A tryptophan on a helix, flanked by acidic side chains, marks this site on a t-SNARE coiled-coil homology domain-containing protein from a Gammaproteobacteria bacterium. The binder is a nanobody, numbered sequentially along its chain. Every structure and outcome here is computed, and none is measured.

Target: MKSFKEQLEEIEERVKASNATRKKLSKKLDRQHAADLNLKVKNVITDLDNLAWKLENQIDITGHENEVKNVTSQIDKIISDSKKLQNDLKKTTKALMK

Starting nanobody: DVQLVESGGGLVHPGGSLRLSCAASGRTSGIKRMGWFRQAPGKDREFVAAISWLVENAYYADSVQGRFTISRDNDKNSVYLQMNSLKPEDTAVYYCAAKLRGQVGSVNRFFAYWGRGTQVTVSS

Backbone model:
Amino acid sequence: MKSFKEQLEEIEERVKASNATRKKLSKKLDRQHAADLNLKVKNVITDLDNLAWKLENQIDITGHENEVKNVTSQIDKIISDSKKLQNDLKKTTKALMK
Amino acid sequence: DVQLVESGGGLVHPGGSLRLSCAASGRTSGIKRMGWFRQAPGKDREFVAAISWLVENAYYADSVQGRFTISRDNDKNSVYLQMNSLKPEDTAVYYCAAKLRGQVGSVNRFFAYWGRGTQVTVSS
């Protein structure tokens, strides 16, 4: 017959195992969320590049070249800054997963 | 200034494949896009494919969509054009081109820098 102390120790071990399982699941979800965040930034950059491509090559901008140059220069700056953000996000999410 | 050197052209049979390469050198830090154009005898130069430098977005002419694939290696400042299922109509001089940030090509895909070209001939 197990002592009261031995019964308490068995309960404590089951609680620890359940907590370890929850922590493992939480880490898996965090990895999935980090990957989704990185993909969302990539998609924003891709859409901005596509917008710039359309303005440069698929739309008649005759008579408005300076206005379009101003817009595309702003898009180029946003893309450059967003690439820096993407790299920093990858480093940050990697650090959070350790 | 940017210098562009093409290689990989040649003679192939219809249905064959070729891979073109273009290396950029000089003042390459401002490259926004690189691409390929072609010119057949007696015809205007036409757009073939382009790739963005910061993002791996590729753009294709309708006539080559699904057959040609553009790719890049930023460490080597190079782009590649994999040409599959080649047809006699693909016969042309292929030019590598580069566009820098701040250049506007209106409705005519202006690229400021051009290579010498490499001949691609698709014939029996």
């Amino acid at each position: 017959m197990k002592s009261f102390k031995e019964q308490l120790e068995e309960i404590e071990e089951r609680v620890k195992a359940s907590n370890a399982t929850r922590k493992k699941l939480s880490k898996k979800l965090d990895r999935q969320h980090a990957a989704d965040l990185n993909l969302k930034v990539k998609n924003v950059i891709t859409d901005l590049d596509n917008l710039a491509w359309k303005l440069e090559n698929q739309i008649d901008i005759t008579g408005h070249e300076n206005e379009v140059k101003n817009v595309t220069s702003q898009i180029d700056k946003i893309i450059s800054d967003s690439k820096k953000l993407q790299n920093d996000l990858k480093k940050t999410t990697k650090a959070l997963m350790k | 200034d940017v210098q562009l050197v093409e290689s990989g052209g040649g003679l192939v049979h219809p249905g064959g494949s070729l891979r073109l390469s273009c290396a950029a050198s000089g003042r390459t830090s401002g490259i926004k896009r690189m691409g390929w154009f072609r010119q057949a005898p007696g015809k205007d130069r036409e757009f073939v494919a382009a790739i963005s430098w910061l993002v791996e977005n590729a753009y294709y002419a309708d006539s080559v969509q699904g057959r040609f694939t553009i790719s890049r290696d930023n460490d080597k400042n190079s782009v590649y054009l994999q040409m599959n299922s080649l047809k006699p109509e693909d016969t042309a001089v292929y030019y590598c081109a580069a566009k820098l940030r701040g250049q506007v090509g209106s409705v005519n895909r202006f690229f400021a820098y051009w290579g010498r070209g490499t001949q691609v001939t698709v014939s029996s």

Each mutant is built on the current lead, initially this starting design, and compared with it. Mutations always belong to the binder.

Q: Is a gain, a loss or no change predicted from R33L, S52A, Y59F and S106A?

A: A large loss, with no reliable pose. In the lead, binder Arg33 forms salt bridges with target Asp49 and Glu56, while binder Ser52 and Tyr59 hydrogen-bond to Asp49. The replacement side chains can do neither, which probably leaves those acids without partners.

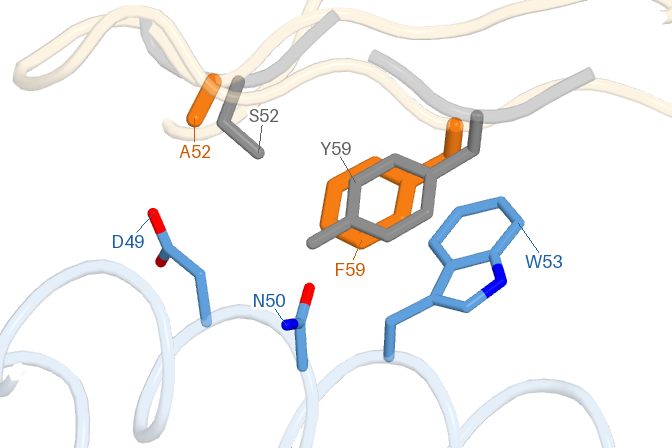
Y59F and S52A near target Asp49, Asn50 and Trp53, with old side chains gray, new ones orange and target residues blue. Each close-up shows one of several predicted models, with close polar atoms joined by dashes; the description keeps to bonds found in a majority of the models.

Q: If we swap in V55G, R101G and G102S, does the modelled hold change?

A: Not really. Glycine gives up the packing of CDR2's Val55 on target Ile45, and CDR3 positions 101 and 102 only graze the target before and after. These side chains seem dispensable.

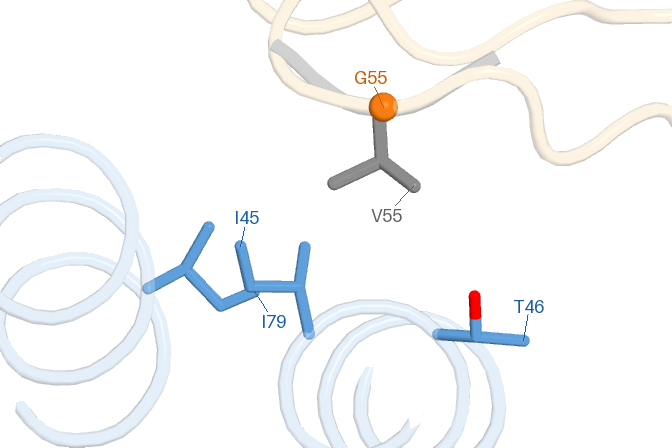
V55G beside target Ile45, Thr46 and Ile79.

Q: Is the R101F and F110S mutant expected to hold on more tightly?

A: Seemingly yes, and it becomes the current lead. Binder Phe101 packs on target Asp76, which arginine only brushed, and binder Ser110 now skims target Asn57. The binder's own Asn57 trades target Thr46 for a hydrogen bond to Asn50. The ring's packing may help, though neither mutation is isolated.

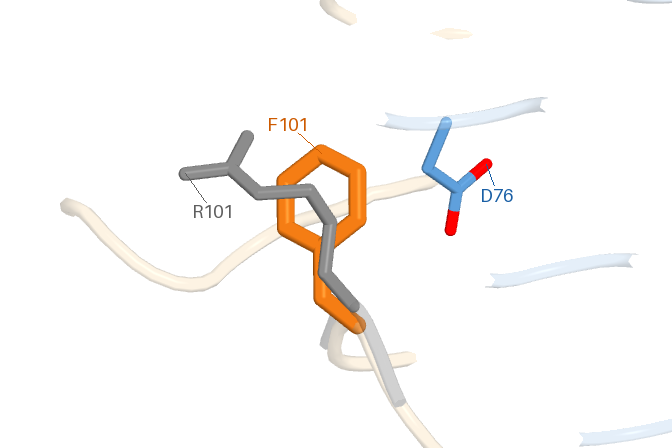
R101F beside target Asp76.

Q: Judge R33Y, N57R and F101M: does predicted binding drop?

A: Yes, it drops. Binder Tyr33 still rests on target Trp53 but has no charge for Asp49 and Glu56. Binder Arg57 loses asparagine's hydrogen bonds to target Asp49 and Asn50. Methionine preserves the packing on target Asp76, so the polar losses are the likelier cause.

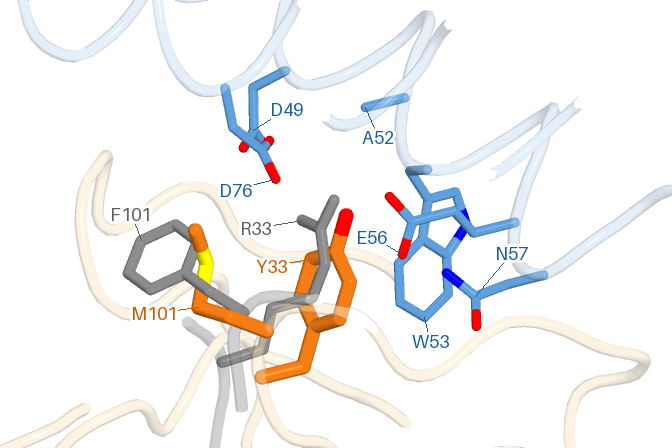
R33Y and F101M with target Asp49, Trp53, Glu56 and Asp76.

Q: Gain, loss or no change in computed binding from R33N, Y59L and V107A?

A: Loss. Binder Asn33, short and neutral, has no stable target contact. Binder Leu59 reaches target Trp53 but cannot replace tyrosine's hydrogen bonds to Asp49 and Asn50, and binder Ala107 slackens against target Asn57. New CDR3 hydrogen bonds apparently fail to compensate.

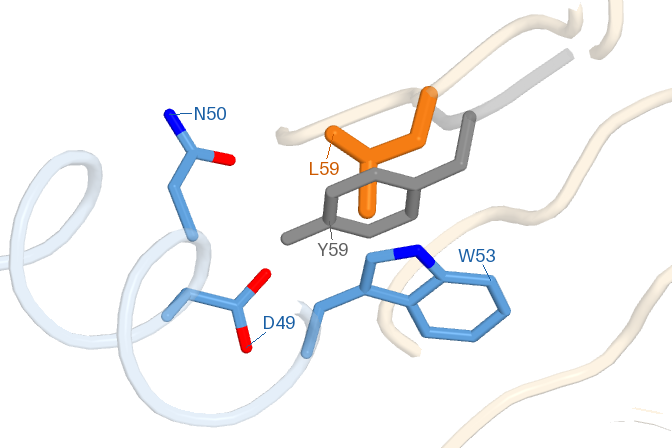
Y59L with target Asp49, Asn50 and Trp53.

Q: Do R33E, L54M, F101E and G105Q alter the predicted grip?

A: Yes, it weakens greatly, and no dependable pose emerges. Glutamates replace binder Arg33, which paired with target Asp49 and Glu56, and binder Phe101, which lay on target Asp76. Repulsion between like charges is a plausible reason.

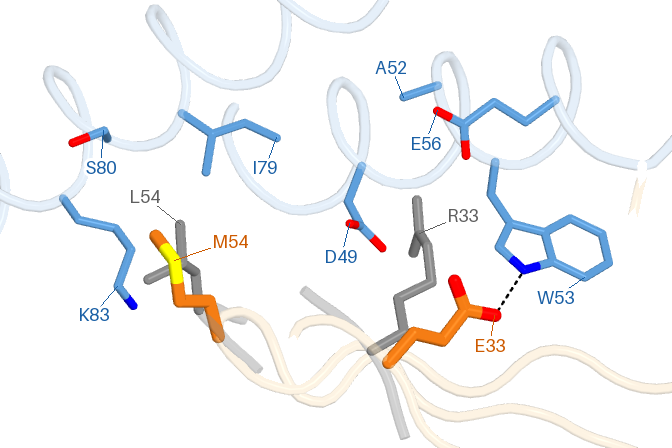
L54M and R33E with target Asp49, Trp53, Glu56 and Ile79.

Q: Does a mutant with K32D, S52N, Y59D and F101L hold tighter in the model?

A: Seemingly not; it loosens sharply, leaving the pose uncertain. In CDR1, Lys32 had bridged target Glu56 and Asp76. Reversing its charge and putting another acid near target Asp49, in place of binder Tyr59, probably adds repulsion across the site.

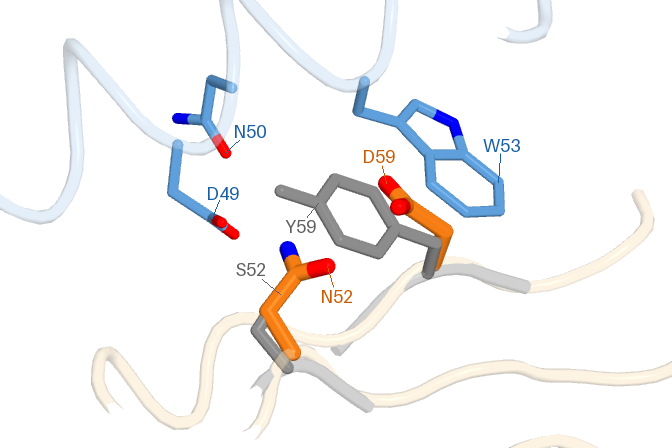
Y59D and S52N, laid onto the earlier design's pose, near target Asp49, Asn50 and Trp53.

Q: Consider V55H, N57T, Y59I and G105L: is binding expected to fall?

A: Yes, steeply, and the binder cannot be placed with confidence. Its Asn57 and Tyr59 both hydrogen-bonded to target Asp49 and Asn50. Threonine is shorter and isoleucine nonpolar, so that CDR2 network may unravel even with binder Arg33 intact.

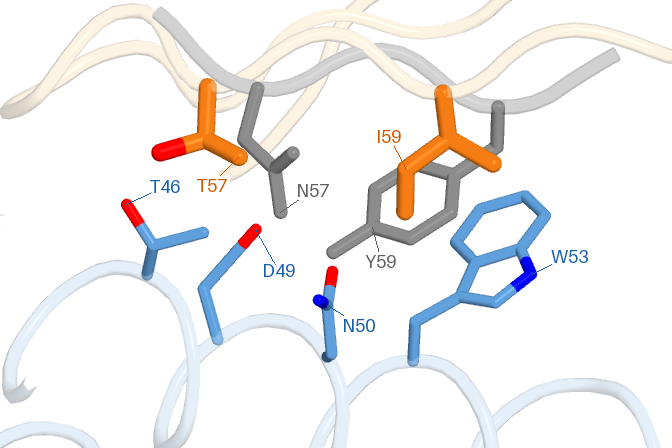
Y59I and N57T with target Thr46, Asp49, Asn50 and Trp53.

Q: Do V55I and V107T bring a predicted gain, a loss or no change?

A: Essentially no change. Binder Ile55 keeps target Ile45 and also reaches Asp49. Meanwhile binder Thr107 sits more loosely on target Asn57, and binder Leu54 leaves target Ile79. These small shifts may cancel.

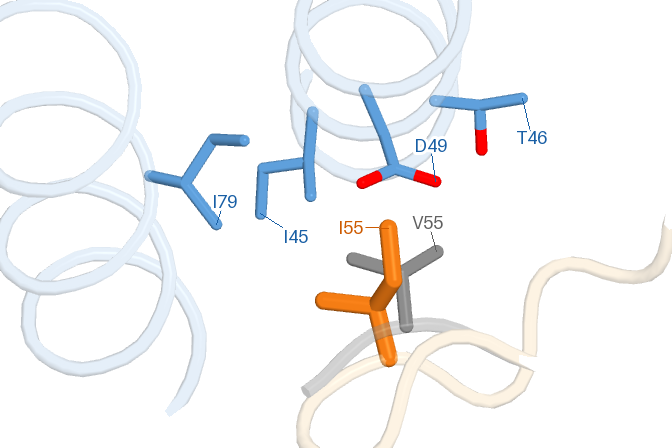
V55I with target Ile45, Thr46, Asp49 and Ile79.

Q: With R33G, S52R, Y59W and S110K swapped in, is the computed hold any different?

A: Yes, it is far weaker, without a trustworthy pose. Glycine removes binder Arg33's salt bridges, and bulky residues replace binder Ser52 and Tyr59, both partners of target Asp49. Positive charge added elsewhere does not rescue this mutant, suggesting that placement matters.

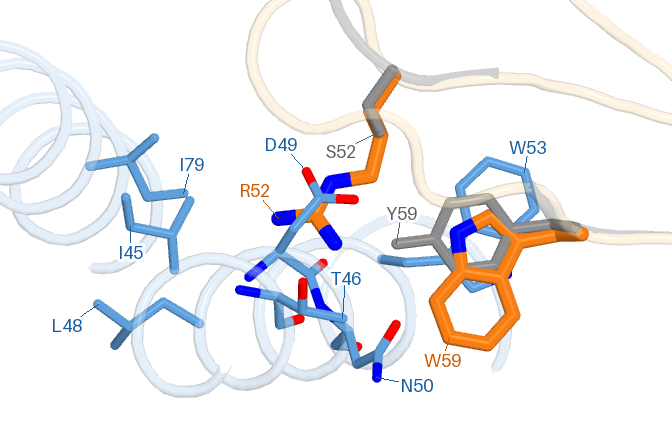
Y59W and S52R, laid onto the earlier design's pose, near target Asp49, Asn50 and Trp53.

Q: Are K99R and S110K predicted to tighten the grip?

A: Seemingly not; it stays similar. In CDR3, Arg99 keeps lysine's salt bridge and packing with target Glu56, so either base appears to serve. Binder Lys110 packs on target Asn57 more closely than serine did, without evident benefit.

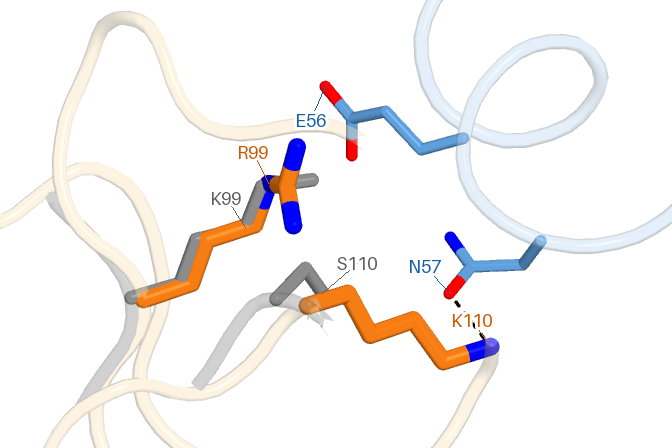
K99R and S110K with target Glu56 and Asn57.

Q: Weigh G102K and G105Q: does modelled binding decline?

A: No, it holds steady. Both binder glycines only skimmed the target. Lys102 finds no lasting partner, Gln105 just brushes target Glu65, and binder Val104 slips off target Glu65 and Lys69. This stretch of CDR3 seems tolerant.

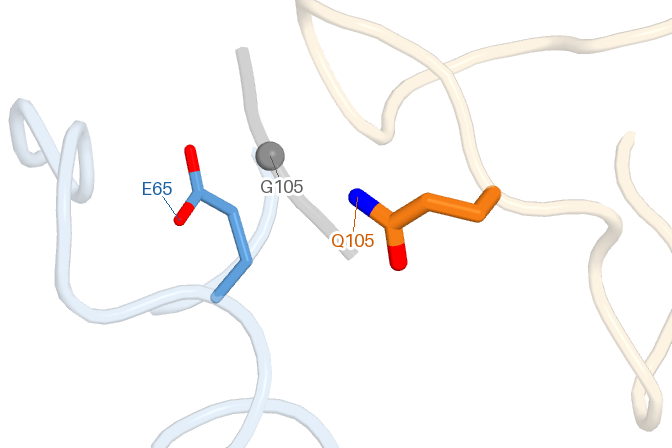
G105Q near target Glu65, with the old binder laid onto the new pose.

Q: Gain, loss or no change in the prediction for V55I, K99R, G105P and V107P?

A: Gain, and this mutant becomes the current lead. Binder Pro105 packs on target Ile61, Val68 and Lys69, where glycine made only glancing contact. Binder Pro107 moves from target Asn57 to Ile61 and Thr62, and binder Ser110 hydrogen-bonds to target Asn57. V55I and K99R repeat their contacts from earlier neutral mutants, so the prolines are the likelier contributors, perhaps also by stiffening CDR3.

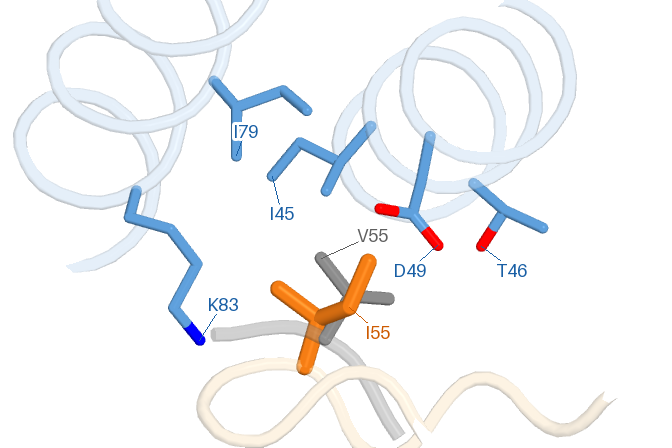
V55I with target Ile45, Asp49, Ile79 and Lys83.

Q: If we introduce R33Y, N57I, Y59I and V104I, does the expected hold differ?

A: Yes, it is much weaker. Binder Tyr33 hydrogen-bonds to target Asp49 but forms no salt bridge. Binder Ile57 and Ile59 pack on target Thr46 and Trp53, respectively, losing the hydrogen bonds to Asp49 and Asn50, while binder Ile104 drops target Lys69. Nonpolar packing seems a poor substitute for that polar network.

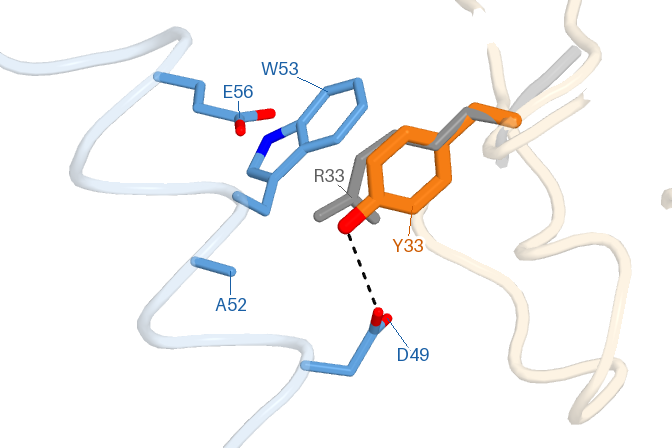
R33Y with target Asp49, Ala52, Trp53 and Glu56.

Q: Does the R33M, R99K and S106D mutant grip more firmly in the model?

A: Seemingly not; it loosens. Binder Met33 covers target Trp53 but loses the salt bridges to Asp49 and Glu56. Binder Lys99 still pairs with target Glu56, and binder Asp106 gives up only a faint touch on target Ile61. The missing charge at 33 is the main suspect.

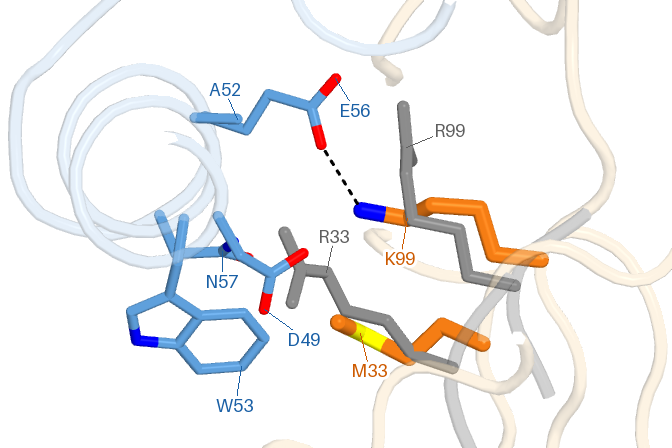
R33M and R99K with target Asp49, Trp53 and Glu56.

Q: Assess R33K, A50G and V104I: does computed binding drop?

A: Yes, greatly. Binder Lys33 keeps target Asp49 and Trp53 but misses Glu56, which arginine's broader charged group reached. Binder Gly50 lacks the methyl that packed on target Trp53, and binder Ile104 again loses target Lys69. Each mutation looks conservative, yet any could contribute.

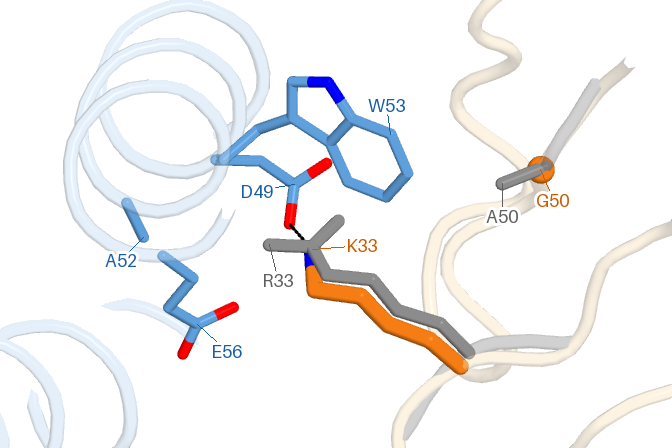
R33K and A50G with target Asp49, Ala52, Trp53 and Glu56.

Q: What is predicted for S52H, Q103E and R109G: gain, loss or no change?

A: Gain, making this the current lead. Binder His52 packs on target Asp49 in place of serine's hydrogen bond, and binder Asn57 shifts from target Asn50 to the Thr46 backbone. Binder position 103 still only grazes target Lys69, and 109 has no steady contact. The contacts do not clearly explain the improvement.

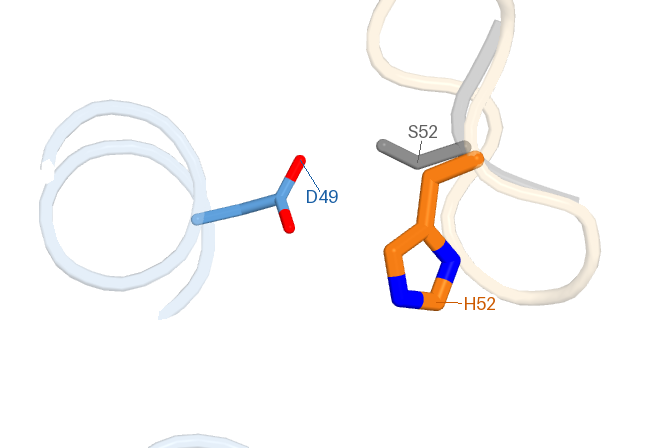
S52H beside target Asp49.

This last lead is the best overall, carrying S52H, V55I, K99R, R101F, Q103E, G105P, V107P, R109G and F110S. It is predicted to bind far better than the start, with moderate confidence in the interface.

Final nanobody: DVQLVESGGGLVHPGGSLRLSCAASGRTSGIKRMGWFRQAPGKDREFVAAIHWLIENAYYADSVQGRFTISRDNDKNSVYLQMNSLKPEDTAVYYCAARLFGEVPSPNGSFAYWGRGTQVTVSS

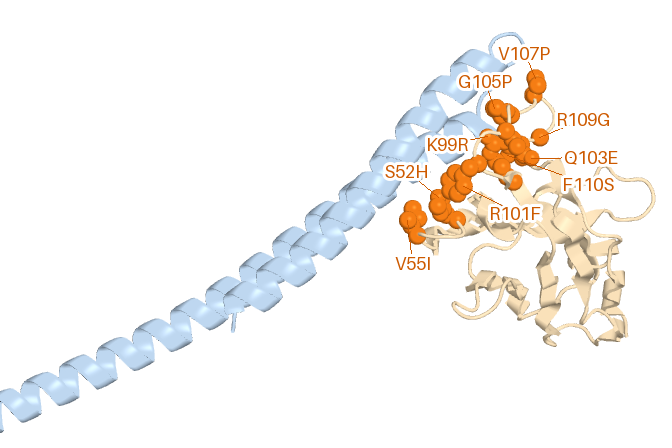
The final complex, target pale blue and binder pale orange, with side chains that differ from the start as orange spheres.

The predictions favor a binder that surrounds target Trp53 and supplies partners for the acids beside it. Keep binder Arg33 spanning target Asp49 and Glu56, and binder Tyr59 hydrogen-bonding to target Asp49 and Asn50, with both resting on Trp53. Every mutant that changes either fares worse, although other mutations always come along. Binder Phe47, Ala50 and Phe111 complete the packing on the tryptophan.

Around that core, the models favor binder Lys32 between target Glu56 and Asp76, a base at 99 for target Glu56, and asparagine at binder 57 for hydrogen bonding. They also favor binder Phe101 on target Asp76 and prolines at 105 and 107 around the target's Ile61 and Thr62 loop. Binder 52 accepts serine or histidine, and 55 and 102 are permissive. Avoid acids facing target Asp49, Glu56 or Asp76, and avoid trading the central salt bridges and Tyr59's hydrogen bonds for nonpolar bulk.